# Side-chain edits at the interface of a nanobody and a PqqD family chaperone

The starting design is a nanobody (VHH) of 125 residues, modelled against a lasso peptide biosynthesis PqqD family chaperone from *Nocardia*. It lays its CDR3 loop along one of the target's strands, with CDR1 and CDR2 close by.

Target sequence: MDTTTPRPGLSFVRTEYGGVVLDLKQGEYWRLNPVGAEVFASLLAGDAADPVAAVLDRFDVDAVTAQRDVAELVSHLRAVGLVPS

Starting design: QVQLQESGGGLVQPGSSLRLSCAASGFTFSDYYMHWVRQAPGKGPEWVSIIDHPEGITNYATSVKGRFSISRDNPSKTLYLQMNSLRPEDSAVYYCARTKPGALTRLNGLGLDYRGQGTQVTVSS

Residues are numbered sequentially along each chain, not by an antibody scheme. In CDR3, the backbones of Ala103, Thr105 and Leu107 hydrogen-bond to those of the target's Asn33, Arg31 and Tyr29, respectively. The binder's Leu104 lies between that strand and a target helix, while its Arg106 and Asn108 meet the strand around Glu28. The binder's Tyr33, Asp52 and Glu55 gather around the target's Arg31, and CDR2 also touches the target loop from Thr15 to Tyr17.

All structures and changes in binding described here are predictions, not measurements. Each step edits the running best and is compared with it.

## 1. T105Y

Our model suggests that T105Y greatly hinders recognition of the target. The binder's Thr105 pairs its backbone with the target's Arg31, whereas the tyrosine variant cannot be placed with confidence. Threonine is compact and favors an extended backbone, and a large ring may not fit in the middle of this pairing.

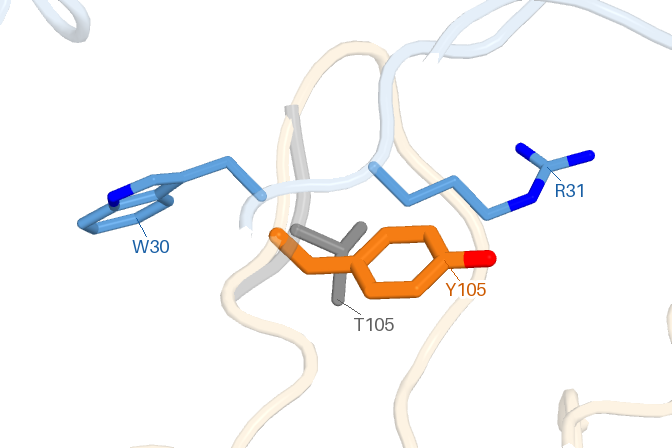
T105Y beside the target's Trp30 and Arg31, with the old side chain in gray, the new one in orange and target residues in blue. Dashes in these pictures mark polar contacts in a single prediction; a bond that most other predictions lack is treated as absent in the text.

## 2. R106S

The predicted effect of R106S on binding, judged against the running best, is a reduction. The binder's Arg106 forms a salt bridge with the target's Glu28 and rests against its Trp30. No reliable pose emerges with serine, which is uncharged and probably too short to take over either role.

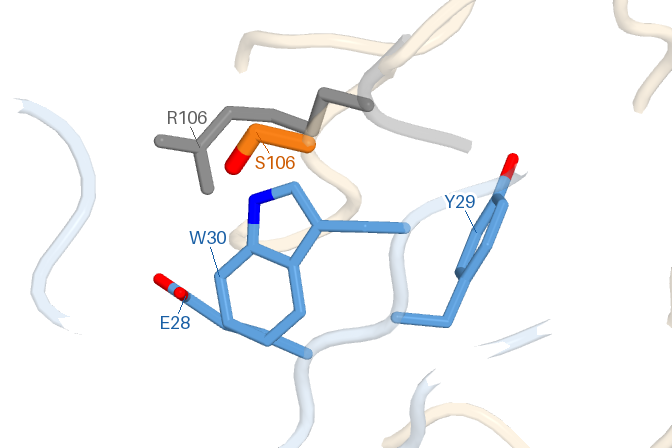
R106S with the target's Glu28, Tyr29 and Trp30.

## 3. R106P

Where R106P is made, the binder's computed affinity slips, and its placement becomes uncertain. Proline, like serine, offers no charge to the target's Glu28 and little reach toward Trp30. The shared outcome suggests that the loss of arginine matters in both cases.

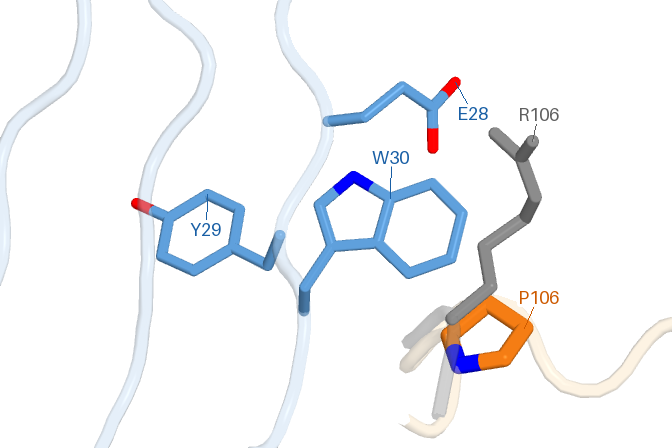
R106P with the target's Glu28, Tyr29 and Trp30.

## 4. L107P

The modelled grip of the L107P variant on the target loosens sharply. The binder's Leu107 lies against the target's Tyr29, Trp30 and Arg31, and its backbone bonds to that of Tyr29. Proline lacks an amide hydrogen and constrains the chain, so it plausibly breaks the strand pairing, although there is no dependable structure to show this.

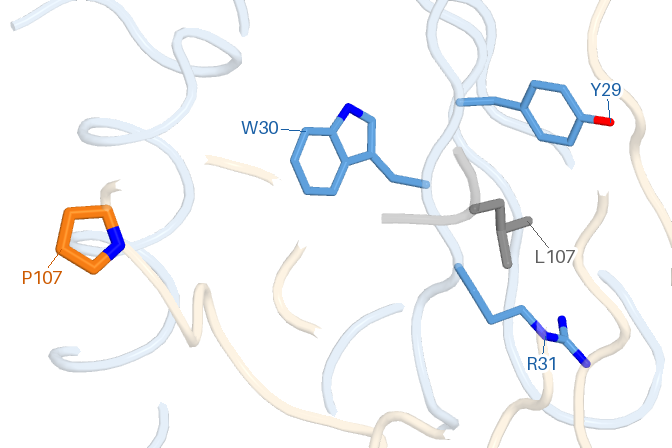
L107P laid onto the earlier design's pose, beside the target's Tyr29, Trp30 and Arg31.

## 5. P54N+G102D

The binder with P54N+G102D is predicted to be a weaker hit than the running best. Beforehand, Pro54 in CDR2 leans on the target's Tyr17, and Gly102 in CDR3 only grazes the target's Asn33. The variant has no well-defined pose. A polar amide may suit the tyrosine ring poorly, or CDR3 may need glycine's flexibility, but the two edits cannot be separated.

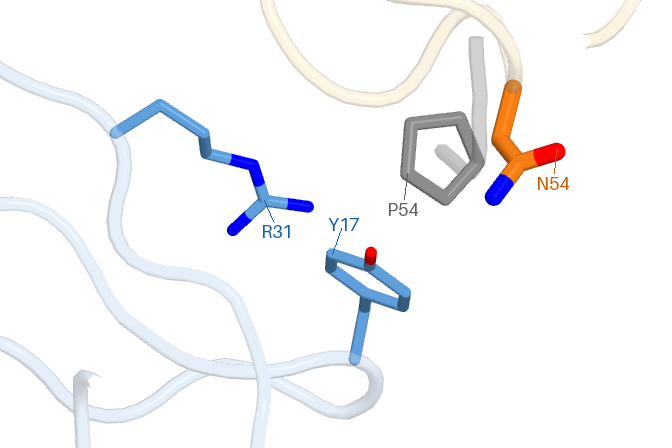
P54N laid onto the earlier design's pose, near the target's Tyr17 and Arg31.

## 6. E55Y

Our model suggests that E55Y hinders recognition of the target. The binder's Glu55 hydrogen-bonds to the target's Thr15 and to the backbone of Glu16 and Tyr17, and forms a salt bridge with Arg31. Tyrosine, whose placement is unresolved, cannot reproduce this carboxylate network. The network seems to be worth the cost of lying near the like-charged Glu16.

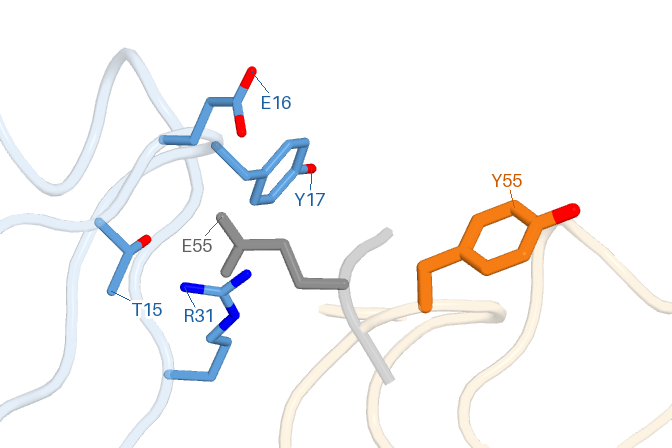
E55Y laid onto the earlier design's pose, with the target's Thr15, Glu16, Tyr17 and Arg31.

## 7. N59F

Judged against the running best, the computed effect of N59F on binding is an improvement. Asn59 in CDR2 scarcely reaches the target's Tyr29, whereas phenylalanine packs against both Tyr29 and Val20. Covering this nonpolar strand surface is the likely benefit. Elsewhere, the binder's Arg106 gains packing with the target's Glu28, and its Glu55 loses packing with Tyr17. N59F is carried forward.

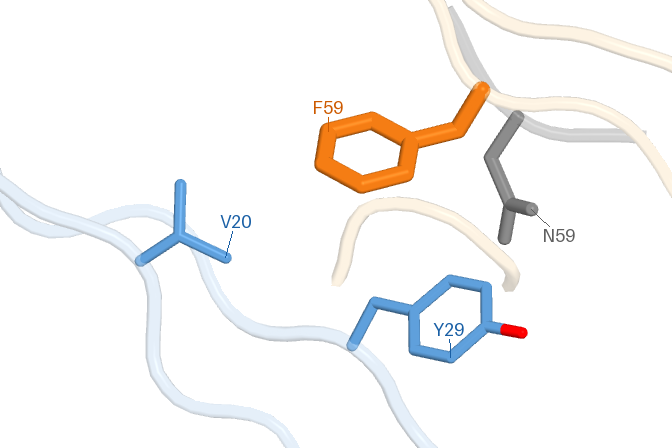
N59F with the target's Val20 and Tyr29.

## 8. I57F

Where I57F is made, predicted affinity is roughly preserved. Ile57 in CDR2 touches the target's Thr15, while phenylalanine meets Val20 and Arg31 instead. The ring appears to trade one contact surface for another of similar value, and the running best keeps Ile57.

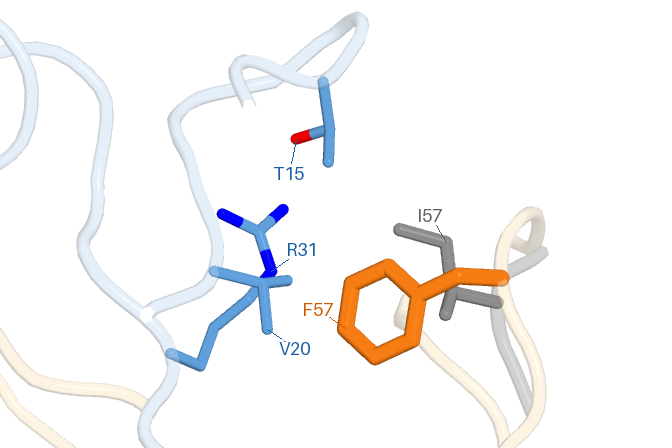
I57F with the target's Thr15, Val20 and Arg31.

## 9. L104T

The grip of the L104T variant is expected to loosen greatly. The binder's Leu104 occupies a largely hydrophobic pocket formed by the target's Trp30, Leu32, His76, Leu77 and Leu82. Threonine yields no trustworthy pose, but it would presumably underfill the pocket and bring a hydroxyl group into nonpolar surroundings.

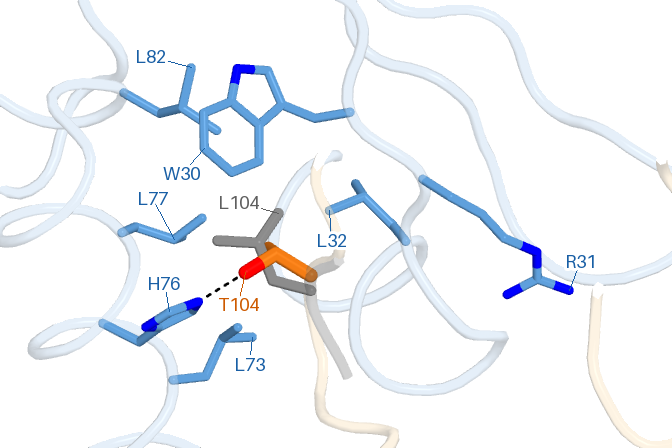
L104T among the target's Trp30, Arg31, Leu32, Leu73, His76, Leu77 and Leu82.

## 10. L104S

With L104S, the binder is modelled as a far weaker hit than the running best, and it cannot be positioned reliably. Serine has even less nonpolar surface than threonine to offer the pocket that leucine fills. Both results point to Leu104 as a hydrophobic anchor.

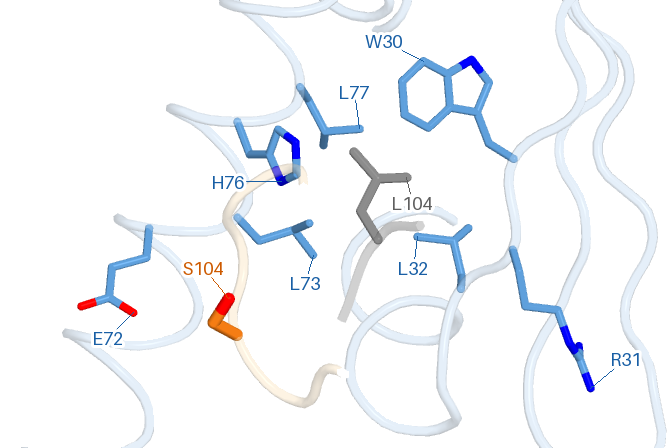
L104S laid onto the earlier design's pose, among target residues including Trp30, Leu32, Leu73, His76 and Leu77.

## 11. R106L

Our model suggests that R106L severely hinders recognition of the target. Arginine lies against the target's Glu28 and Trp30 and pairs with the glutamate's charge, whereas the leucine variant finds no convincing pose. Taken with serine and proline, this implies that a long, positively charged side chain is preferred and that hydrophobicity is no substitute.

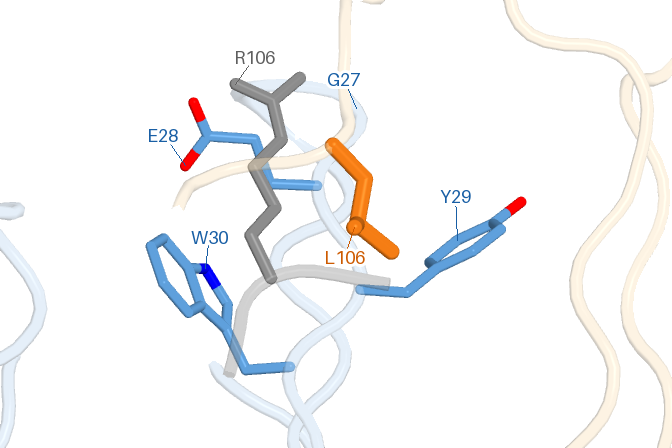
R106L laid onto the earlier design's pose, beside the target's Gly27, Glu28, Tyr29 and Trp30.

## 12. N108G

The predicted effect of N108G on binding is a large reduction. The binder's Asn108 hydrogen-bonds to the backbone of the target's Gly27 and Tyr29 and rests against Tyr29. Glycine keeps no lasting contact, and the binder's Arg106 also loses its packing with the target's Glu28. The asparagine amide probably fastens this end of CDR3 to the strand.

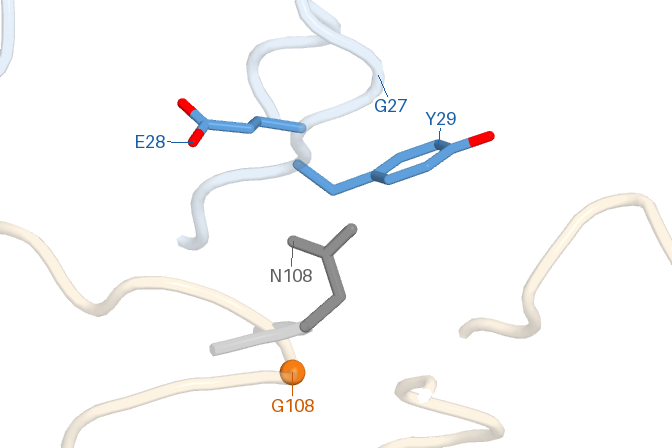
N108G with the target's Gly27, Glu28 and Tyr29.

## 13. N108H

Where N108H is made, computed affinity falls steeply. Histidine can form hydrogen bonds, but its ring may be unable to meet the backbone of the target's Gly27 and Tyr29 as the smaller amide does. The variant's structure is too uncertain to confirm this.

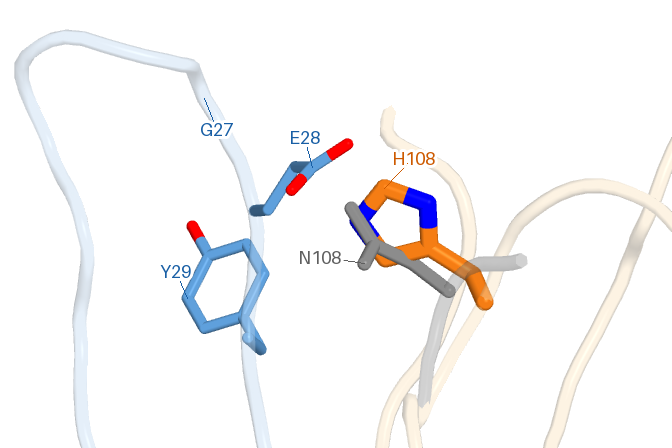
N108H with the target's Gly27, Glu28 and Tyr29.

## 14. N108K

The modelled grip of the N108K variant loosens markedly, and no clear binding mode remains. Although the target's Glu28 is nearby, a positive charge apparently does not make up for asparagine's bonds to the backbone. Lysine is longer and more flexible, and its side chain cannot accept a hydrogen bond.

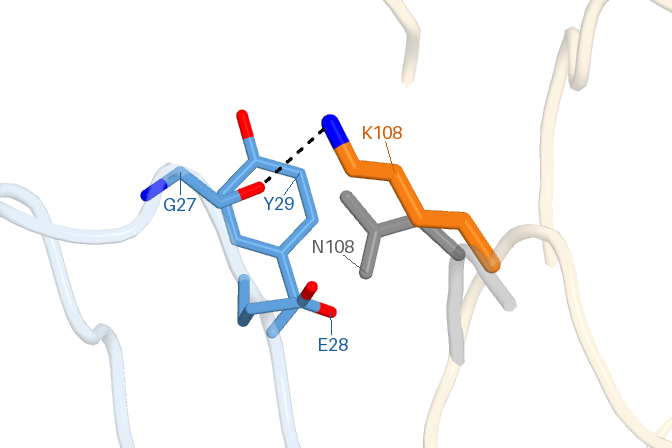
N108K with the target's Gly27, Glu28 and Tyr29.

## 15. P54V

The binder with P54V is predicted to be a stronger hit than the running best. Pro54 touches the target's Tyr17 in the starting design but has no stable contact in the running best, and valine restores that packing. The neighboring Glu55 also regains hydrogen bonds to the target's Thr15 and the backbone of Glu16 and Tyr17. A nonpolar residue free of proline's ring constraint may let CDR2 settle against this loop. P54V is carried forward with N59F.

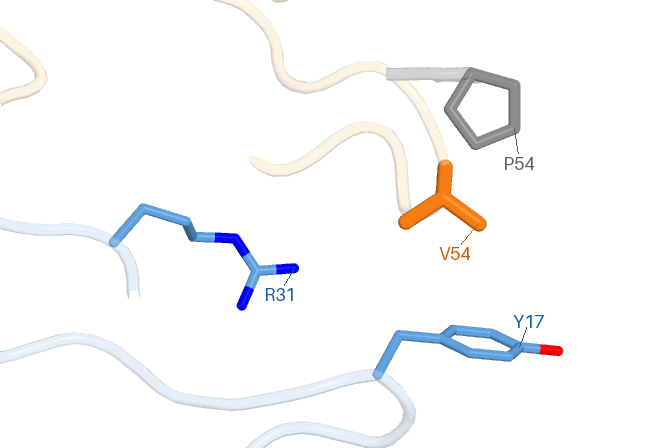
P54V with the target's Tyr17 and Arg31.

## 16. Y33F+L107M

Our model suggests that Y33F+L107M enhances recognition of the target. Phe33 in CDR1 lies against the target's Arg31, as tyrosine does. The binder's Met107 keeps leucine's backbone bond to the target's Tyr29 and its packing with Tyr29, Trp30 and Arg31. These unchanged contacts do not explain the gain, and neither edit can be credited alone. Both join the running best.

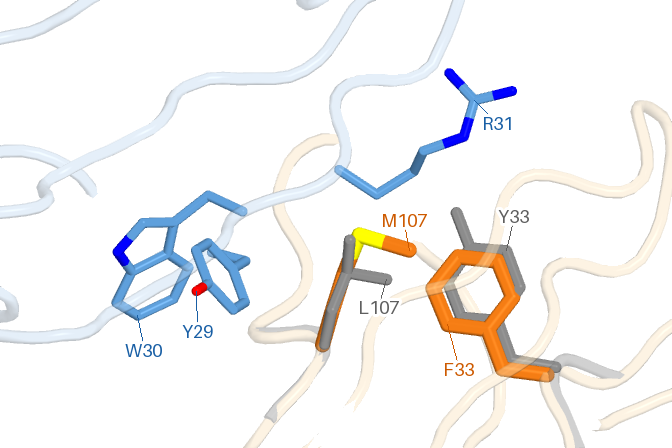
Y33F+L107M with the target's Tyr29, Trp30 and Arg31.

## 17. F33Y+A103D

The computed effect of F33Y+A103D on binding is a large reduction. In the running best, Phe33 touches the target's Arg31 and Ala103 pairs with the backbone of the target's Asn33; the variant cannot be placed securely. Since earlier designs accommodate Tyr33, aspartate is the likelier cause, perhaps by bringing charge near the target's Leu73, which Ala103 touches in the starting design. No variant isolates it, however.

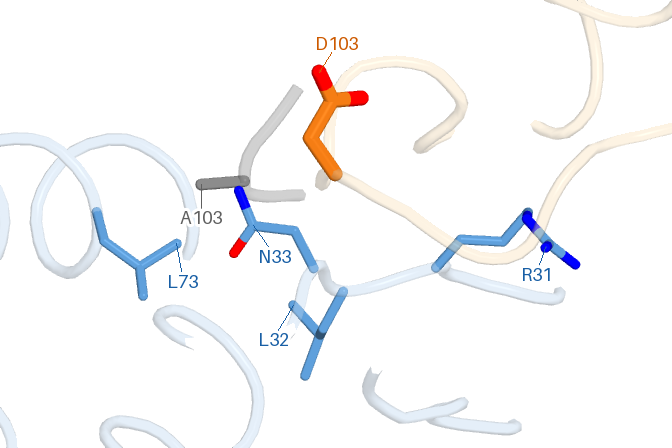
A103D with the target's Arg31, Leu32, Asn33 and Leu73.

## 18. I57F

Where I57F is made on the present running best, predicted affinity slips. Phenylalanine keeps isoleucine's contact with the target's Thr15 and adds Val20, while the binder's His53 comes to touch the target's Tyr17. These contacts do not account for the decline. The same edit is about neutral in step 8, so its effect may depend on the residues around it.

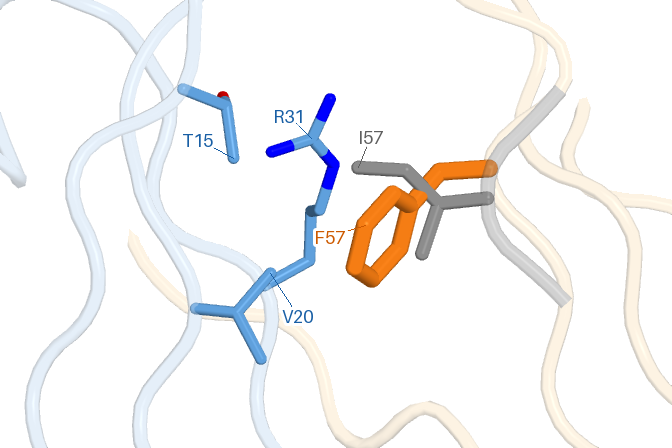
I57F with the target's Thr15, Val20 and Arg31.

## 19. N108L

The grip of the N108L variant is predicted to loosen sharply, leaving its pose undetermined. Leucine is close to asparagine in size and shape, but its side chain cannot hydrogen-bond to the backbone of the target's Gly27 and Tyr29. Together with glycine, histidine and lysine, it suggests that the site depends on the amide itself.

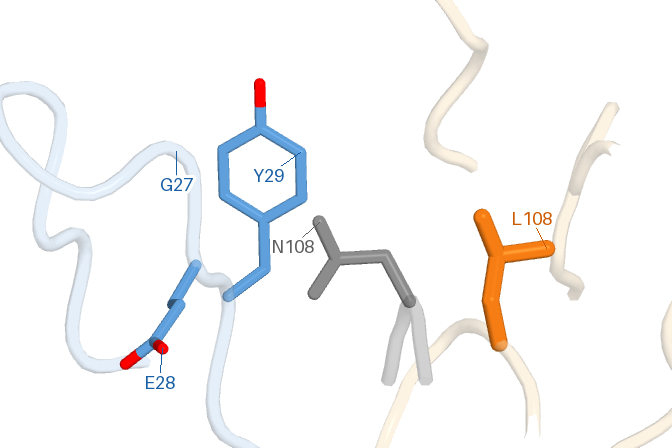
N108L laid onto the earlier design's pose, beside the target's Gly27, Glu28 and Tyr29.

## The final design and the target's preferences

The best design overall carries Y33F+P54V+N59F+L107M. It is predicted to bind far better than the starting design, and its interface is modelled with confidence.

Final design: QVQLQESGGGLVQPGSSLRLSCAASGFTFSDYFMHWVRQAPGKGPEWVSIIDHVEGITFYATSVKGRFSISRDNPSKTLYLQMNSLRPEDSAVYYCARTKPGALTRMNGLGLDYRGQGTQVTVSS

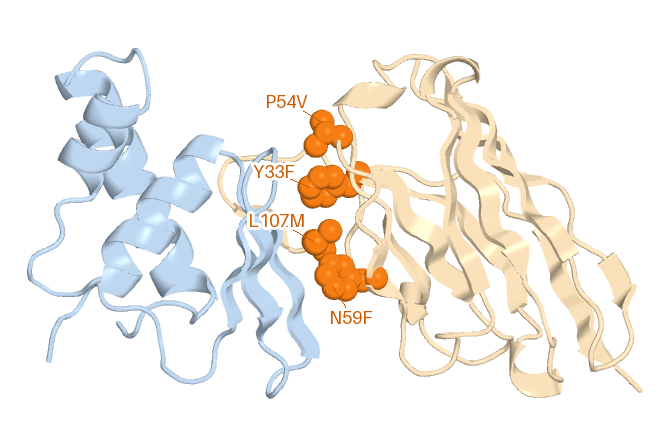
The whole final complex, with the target in pale blue, the binder in pale orange and the side chains that differ from the start as orange spheres.

The predictions favor a CDR3 that pairs its backbone with the target from Tyr29 to Asn33, using a small alanine at binder position 103, a compact threonine at 105 and a nonpolar residue such as methionine or leucine at 107. The side chains alternating with these appear to anchor the loop. Leu104 fills the hydrophobic pocket between strand and helix, Arg106 supplies charge and reach for the target's Glu28 and Trp30, and Asn108 presents an amide to the backbone of the target's Gly27 and Tyr29.

Outside CDR3, the favored binder surrounds the target's Arg31 with an aromatic ring at position 33 and carboxylates at 52 and 55, although Asp52 is never varied. It adds nonpolar packing through Val54 against the target's Tyr17, and through Phe59 against the target's Val20, Leu22 and Tyr29. The advantage of Phe33 and Met107 is supported only for the pair.

The predictions disfavor proline at binder positions 106 and 107, tyrosine at 55 or 105, small polar residues at 104, every tested replacement of Arg106 or Asn108, and probably aspartate at 103. At position 57 they favor keeping isoleucine, since a larger ring touches more of the target without improving predicted binding.